How does an antibody grip a surface that is both greasy and acidic? This site on a DUF4248 domain-containing protein from Flavobacteriia mixes aromatic and aliphatic side chains, which favor burial, with carboxylates, which are costly to pull out of water.

The target sequence: MYRIVIYPSDIVILTGKSESYARKEIQNLKKELDKKPCQKVTIKEYCVYYGFDLHEVTAVLSKFEIKQAS

The starting antibody Fv: VH: EVQLLESGGGLVQPGGSLRLSCAASGFIFSYYRMSWVRQAPGKGLEWVSSISLTGGTTYYADSVKGRFTISRDNSKNTLYLQMNSLRAEDTAVYYCARLQRDAYVGDFFMDVWGQGTTVTVSS VL: QAVLTQPASLSASPGASASLTCTLRSGLNVGGNAIYWYQQKPGSPPQYLLRYYSDSNKQQGSGVPSRFSGSKDASANAGILLISGLQSEDEADYYCMIYHDDALVFGGGTKLTVL

Folding the sequences together gives this model.
Amino acid sequence: MYRIVIYPSDIVILTGKSESYARKEIQNLKKELDKKPCQKVTIKEYCVYYGFDLHEVTAVLSKFEIKQAS
Amino acid sequence: EVQLLESGGGLVQPGGSLRLSCAASGFIFSYYRMSWVRQAPGKGLEWVSSISLTGGTTYYADSVKGRFTISRDNSKNTLYLQMNSLRAEDTAVYYCARLQRDAYVGDFFMDVWGQGTTVTVSS
Amino acid sequence: QAVLTQPASLSASPGASASLTCTLRSGLNVGGNAIYWYQQKPGSPPQYLLRYYSDSNKQQGSGVPSRFSGSKDASANAGILLISGLQSEDEADYYCMIYHDDALVFGGGTKLTVL
Repeated sequence: MYRIVIYPSDIVILTGKSESYARKEIQNLKKELDKKPCQKVTIKEYCVYYGFDLHEVTAVLSKFEIKQAS
Repeated sequence: EVQLLESGGGLVQPGGSLRLSCAASGFIFSYYRMSWVRQAPGKGLEWVSSISLTGGTTYYADSVKGRFTISRDNSKNTLYLQMNSLRAEDTAVYYCARLQRDAYVGDFFMDVWGQGTTVTVSS
Repeated sequence: QAVLTQPASLSASPGASASLTCTLRSGLNVGGNAIYWYQQKPGSPPQYLLRYYSDSNKQQGSGVPSRFSGSKDASANAGILLISGLQSEDEADYYCMIYHDDALVFGGGTKLTVL
């Protein structure tokens, strides 16, 4: 099973937008979901909110899992 | 299948009130902003109002500010529009519409529409 | 002054192309705005067609035929919906929309007649 939490680097991979854009969009989605600062945004929440297919996103991100470790 | 079903339209006198409902099914309602769009007879589309995922933030067209209140109940998958102080120019078909965030531009746009409910304000 | 201006009507023959314009008012720049297009057939709600920002940043709505496409004319400050290979079922009202200052703003719509 691929990880549950979405990070700014994932959004850069998926959209080609800057990391600052990605960080802003995560904060926007936290506000939209009325999340507390300690709560994370999931890949599923991101996919539904932005209209991405979860399986396609998971497939793309799993190819870059080594990038997360570096 | 994604469905939006409006109800609550009818005939009302000027100055009266009416509450519209929109029942949502086939998707996770709480993950989408929602909106109302109206269309007067023989006229074009006019955005009326939008609401955030939790209902914490609301947006209104100038033509309805102070008279209309958008709300939602995520436990019932339902969107509402409370319309007060109705005027003849509020006569229209009212559409419930789902808003999708555009990941490549950062806009919101309507991706799914209901069938509409008709409001007639007789003068 | 209207934010978005569309011609009220347009006619074209089956098999031909129709070019529908959506002009932004002075003070707005078409280059900085994504243009969203909707189709509405008589007696039906609108349906999302497509969005155009640039050739590298565009989106076709689900199930929308490739003969529908978007573009921009920067000199006219306008978005364009091109419908090629016109079919009788393309006869409808077409609306452009932009997202501006937390509002969703529609043009007045163009009635396309396929003769």

Every structure and binding effect here was predicted by computer, with nothing measured in a lab. H: and L: denote the antibody's heavy and light chains, and unprefixed residues belong to the target. Numbering is sequential along each chain, rather than following an antibody scheme. Each design added one change to the best design so far, initially the starting Fv.

Predicted binding with H:R101M worsened. In CDR-H3, the arginine had formed a salt bridge with target E25 while lying against Y49 and Y50. Methionine kept a long side chain but had no charge to offer E25, a likely reason for the drop. The variant gave no reliable bound structure.

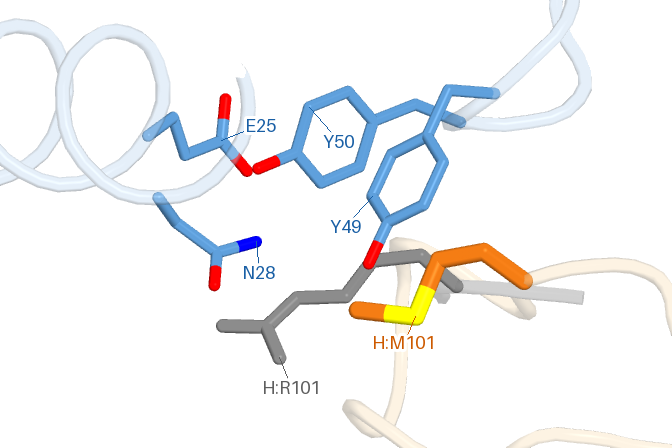
H:R101M near target E25, Y49 and Y50, with the old side chain gray, the new one orange and target residues blue. Each close-up shows one of several predicted models, with close polar atoms joined by dashes; the text follows the consensus of the predictions, so the two can differ.

For H:R101F, the expectation was weaker binding than the starting design's. A phenyl ring can stack against tyrosines, but it cannot replace arginine's ion pair with E25. Its placement was uncertain, so blaming the missing charge remained an inference.

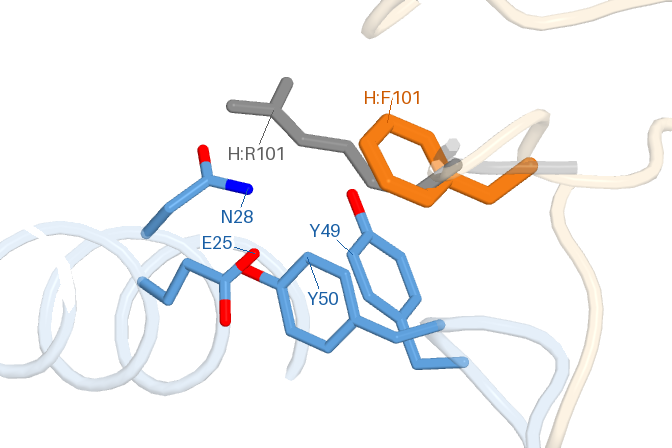
H:R101F with target E25, N28, Y49 and Y50.

The verdict on H:S52D was poorer predicted binding. This CDR-H2 serine had only grazed target E32, and the aspartate variant could not be positioned with confidence. A larger, charged group may have been awkward to accommodate beside that glutamate.

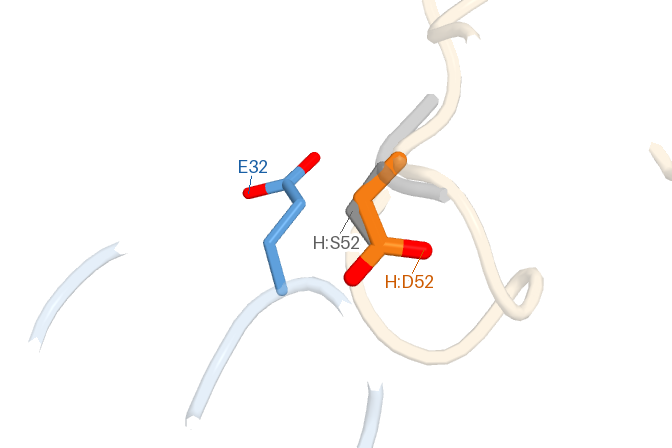
H:S52D beside target E32.

Computed binding fell with H:D102T. This CDR-H3 aspartate had made no consistent contact with the target, and the threonine variant yielded no dependable structure of the complex. The contacts did not explain the loss.

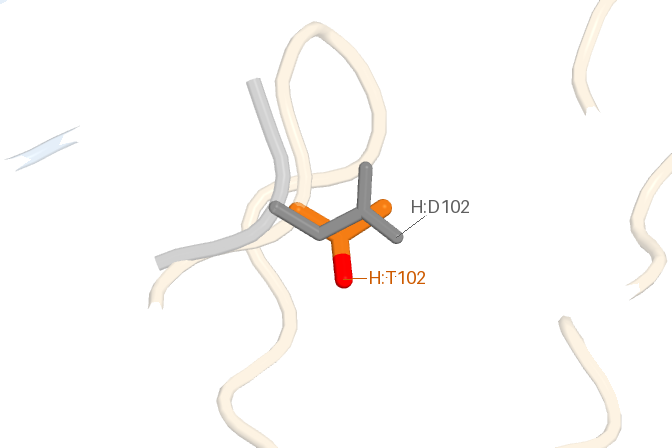
H:D102T overlaid on the earlier design's pose, with no target residue near enough to draw.

The H:S52K variant was expected to bind less well than the starting design. Lysine could in principle pair with E32, which serine had merely brushed, but no clear binding arrangement emerged. With both charges disfavored, this position seemed to prefer something small and neutral.

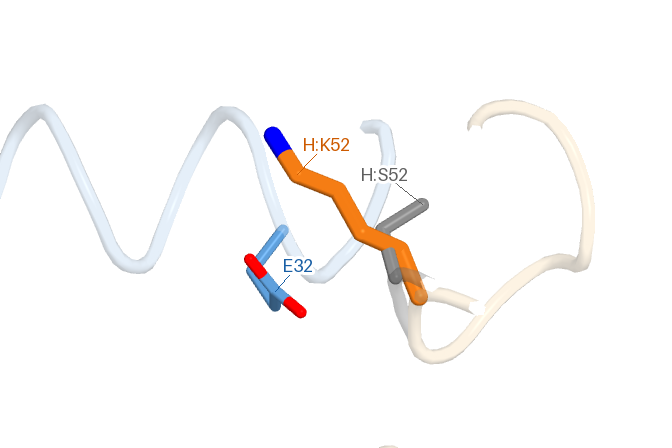
H:S52K beside target E32.

Here was the story with H:Y104F: it was predicted to bind better. Both the old and new CDR-H3 rings rested against target T15 and F52. Removing the hydroxyl may have spared a polar group the cost of partial burial while preserving the packing. This change was carried forward.

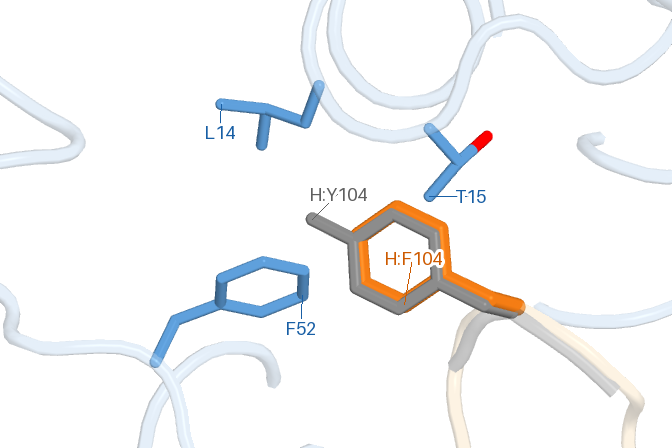
H:Y104F with target L14, T15 and F52.

Modelled binding dropped sharply with H:A103T. The CDR-H3 alanine had nestled against target Y50 and F52, its backbone hydrogen-bonded to Y21. The threonine variant had no trustworthy placement, and its branched side chain was plausibly too big for a space that suited a methyl group.

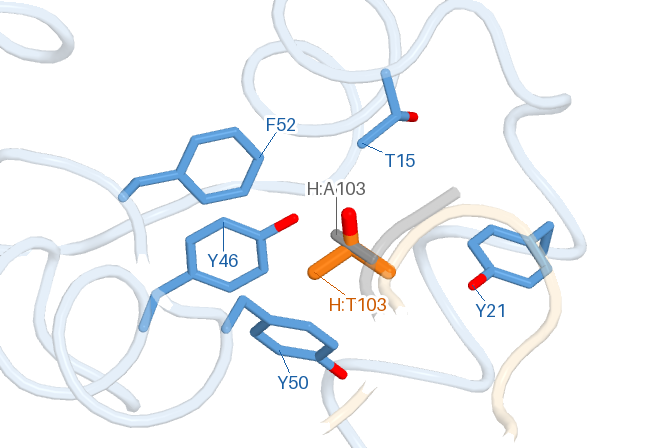
H:A103T overlaid on the earlier pose, near target Y21, Y50 and F52.

For H:L53I, expected binding was weaker than that of the best design so far. Leucine and isoleucine both touched target E32, L33 and Y49 from CDR-H2, so the contacts alone offered no explanation. Moving the branch closer to the backbone may have made the fit less comfortable.

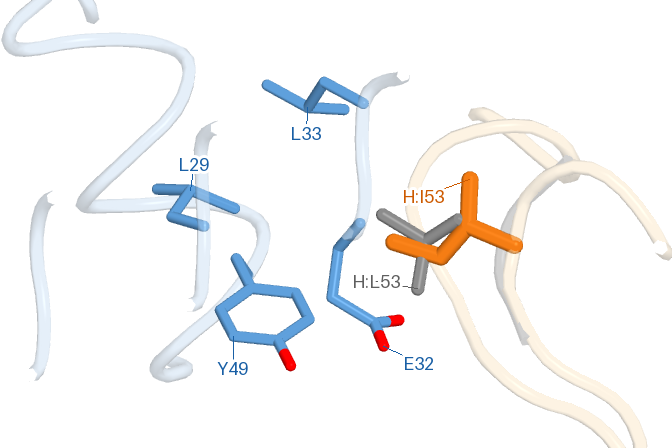
H:L53I with target L29, E32, L33 and Y49.

The outcome for H:A103Y was far worse predicted binding. A whole phenol ring replaced the methyl that had fitted against Y50 and F52, and the bound arrangement became uncertain. As with threonine, crowding was the simplest reading, perhaps at the expense of the backbone bond to Y21.

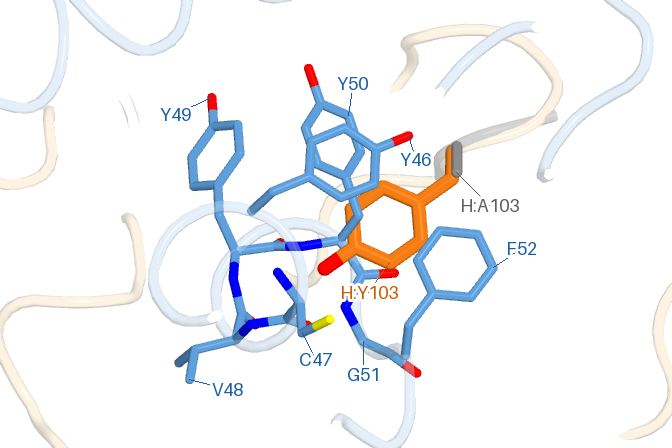
H:A103Y overlaid on the earlier pose, near target Y46, Y50 and F52.

Predicted binding improved with H:Y31F. In CDR-H1, phenylalanine kept the tyrosine's contacts with L33, E45 and V48 on the target's helices. The ring apparently did the useful work on this partly greasy patch, and the hydroxyl may have been a burden to strip of water. The change joined H:Y104F in the best design so far.

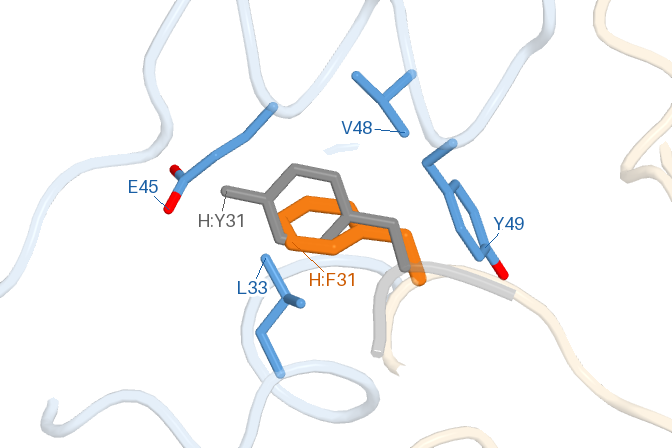
H:Y31F with target L33, E45, V48 and Y49.

The H:T54D variant was expected to bind much more weakly than the best design so far. In that design, the CDR-H2 threonine lightly touched target E32, L33 and D34. Aspartate gave no convincing complex, and repulsion from the acidic E32 and D34 was a likely cause.

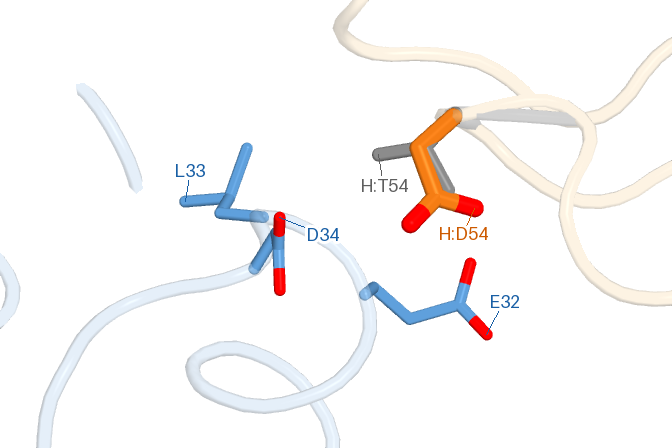
H:T54D overlaid on the earlier pose, beside target E32, L33 and D34.

As for H:R33Y, it was modelled to bind far worse. The CDR-H1 arginine had made a salt bridge with target E32. Tyrosine still lay against E32 and hydrogen-bonded to it, but the charge pairing was gone, and H:F108 also lost its contact with Y49. A neutral hydrogen bond seemed a poor substitute.

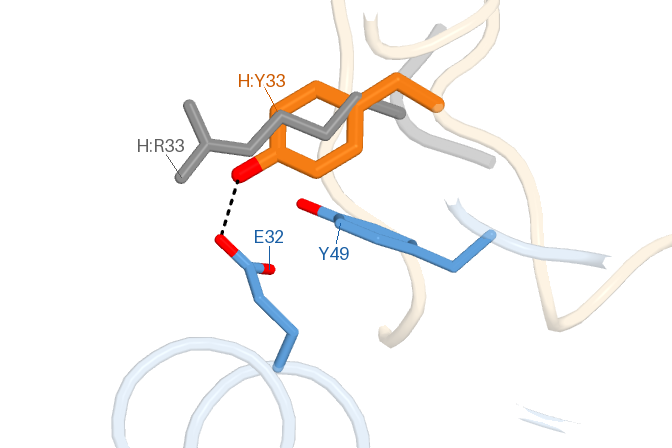
H:R33Y with target E32 and Y49.

Computed binding deteriorated badly with H:F31Q. Phenylalanine had covered L33, E45 and V48, whereas the glutamine variant could not be placed reliably. A flexible, polar amide probably could not supply the broad nonpolar face that either aromatic ring had offered.

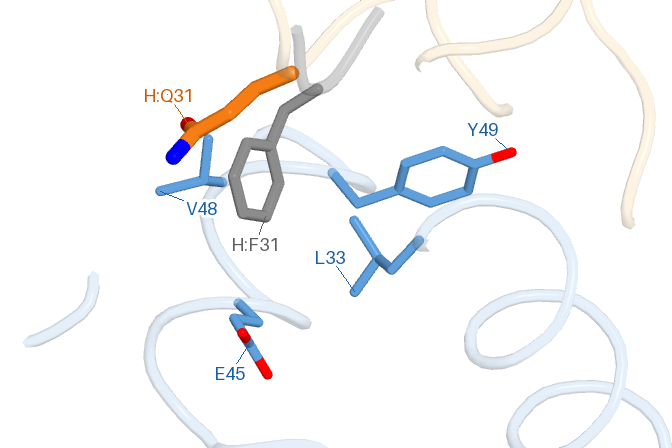
H:F31Q with target L33, E45, V48 and Y49.

For H:Q100G, expected binding fell far below that of the best design so far. This CDR-H3 glutamine had hydrogen-bonded to the backbone of target Y49 and Y50. Glycine left the complex poorly defined, presumably because it removed the side chain and made the loop more flexible.

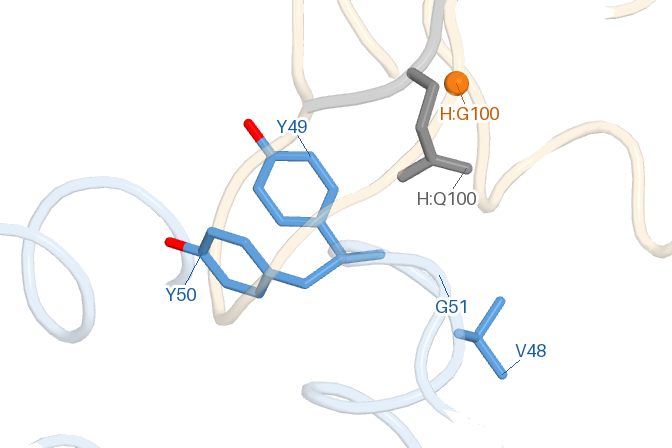
H:Q100G overlaid on the earlier pose, near target V48, Y49, Y50 and G51.

The result for H:Y32K was far better predicted binding. The CDR-H1 tyrosine had leaned on target V48, while lysine hydrogen-bonded to that residue's backbone. V48 lay near the end of a helix, where free carbonyl oxygens often welcome a positive donor, which may explain the gain. This change was kept alongside H:Y31F and H:Y104F.

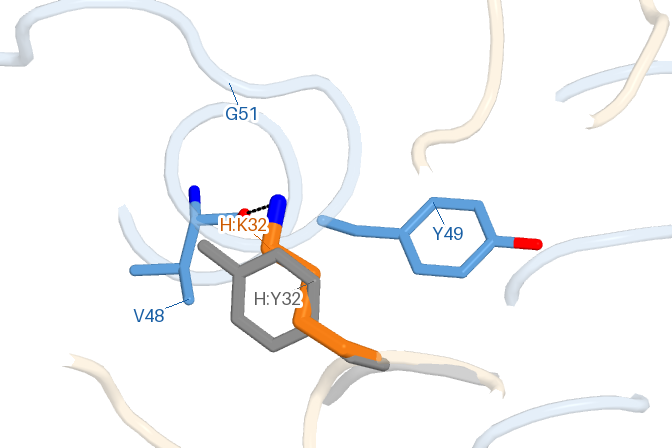
H:Y32K with target V48, Y49 and G51.

Modelled binding weakened greatly with H:F104S. Serine retained the backbone hydrogen bond that phenylalanine had made with target K17, but lost the packing against T15 and F52. That pointed to the ring as this position's main contribution.

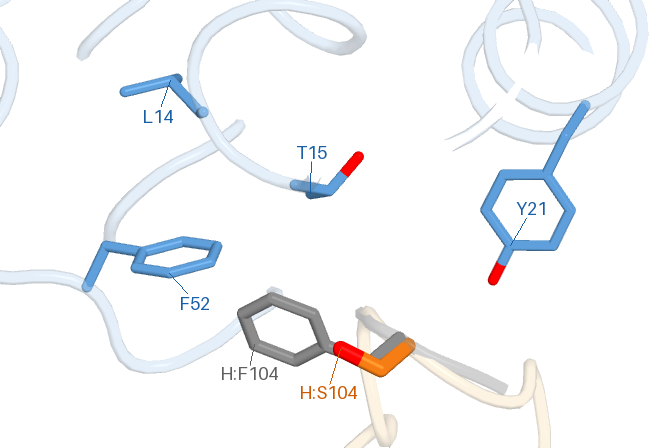
H:F104S with target L14, T15, Y21 and F52.

The H:R101H variant was expected to bind more weakly than the best design so far. Histidine stayed against Y49 and Y50 and added a hydrogen bond to Y49. However, the salt bridge to E25 disappeared, as did the contact between H:F108 and Y49. Shorter and usually neutral, histidine reinforced the impression that this position needed a positive charge with reach.

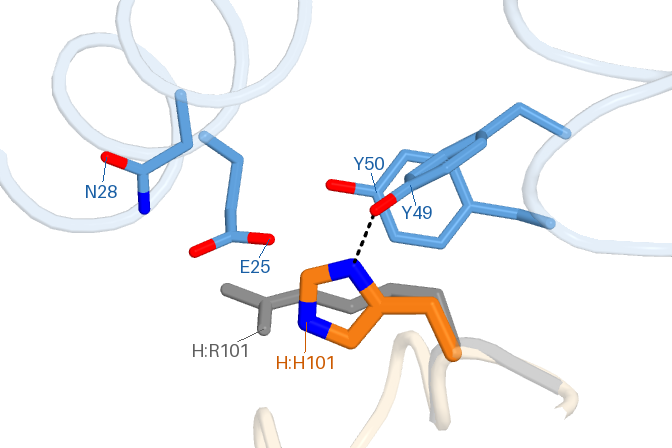
H:R101H with target E25, N28, Y49 and Y50.

The best design overall combined H:Y31F, H:Y32K and H:Y104F. It was predicted to bind far better than the start, with a confidently modelled interface formed by the heavy chain.

Its sequence: VH: EVQLLESGGGLVQPGGSLRLSCAASGFIFSFKRMSWVRQAPGKGLEWVSSISLTGGTTYYADSVKGRFTISRDNSKNTLYLQMNSLRAEDTAVYYCARLQRDAFVGDFFMDVWGQGTTVTVSS VL: QAVLTQPASLSASPGASASLTCTLRSGLNVGGNAIYWYQQKPGSPPQYLLRYYSDSNKQQGSGVPSRFSGSKDASANAGILLISGLQSEDEADYYCMIYHDDALVFGGGTKLTVL

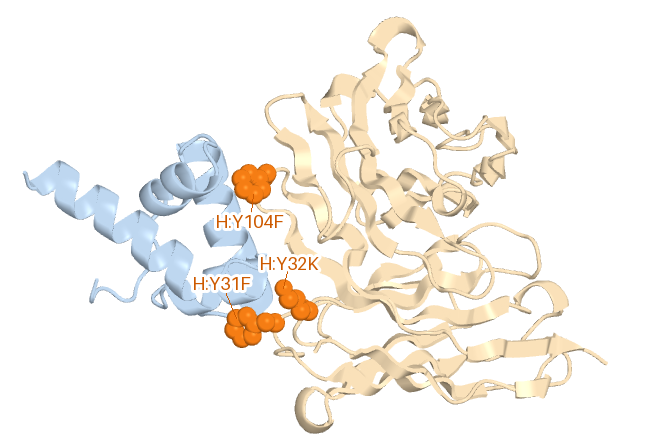
The whole final complex, with the target pale blue, the antibody pale orange and the changed side chains as orange spheres.

So what did this target want? The predictions favored nonpolar rings on its greasy patches: H:F31 against L33, V48 and Y49, and H:F104 against T15 and F52. At both positions phenylalanine beat tyrosine, and a polar replacement without a ring was very costly. H:L53, H:I28 and H:F108 rounded out the packing, though the latter two were never varied.

The predictions also favored matching the target's oxygens with suitable partners. Arginines at H:33 and H:101 paired with E32 and E25, while H:K32 and H:Q100 hydrogen-bonded to the backbone from V48 to Y50. The things to avoid were neutral replacements for those arginines, glycine at H:100, extra bulk at H:A103, either charge at H:S52 and an acid at H:T54. Even H:D102, with no lasting target contact, fared better than its threonine replacement.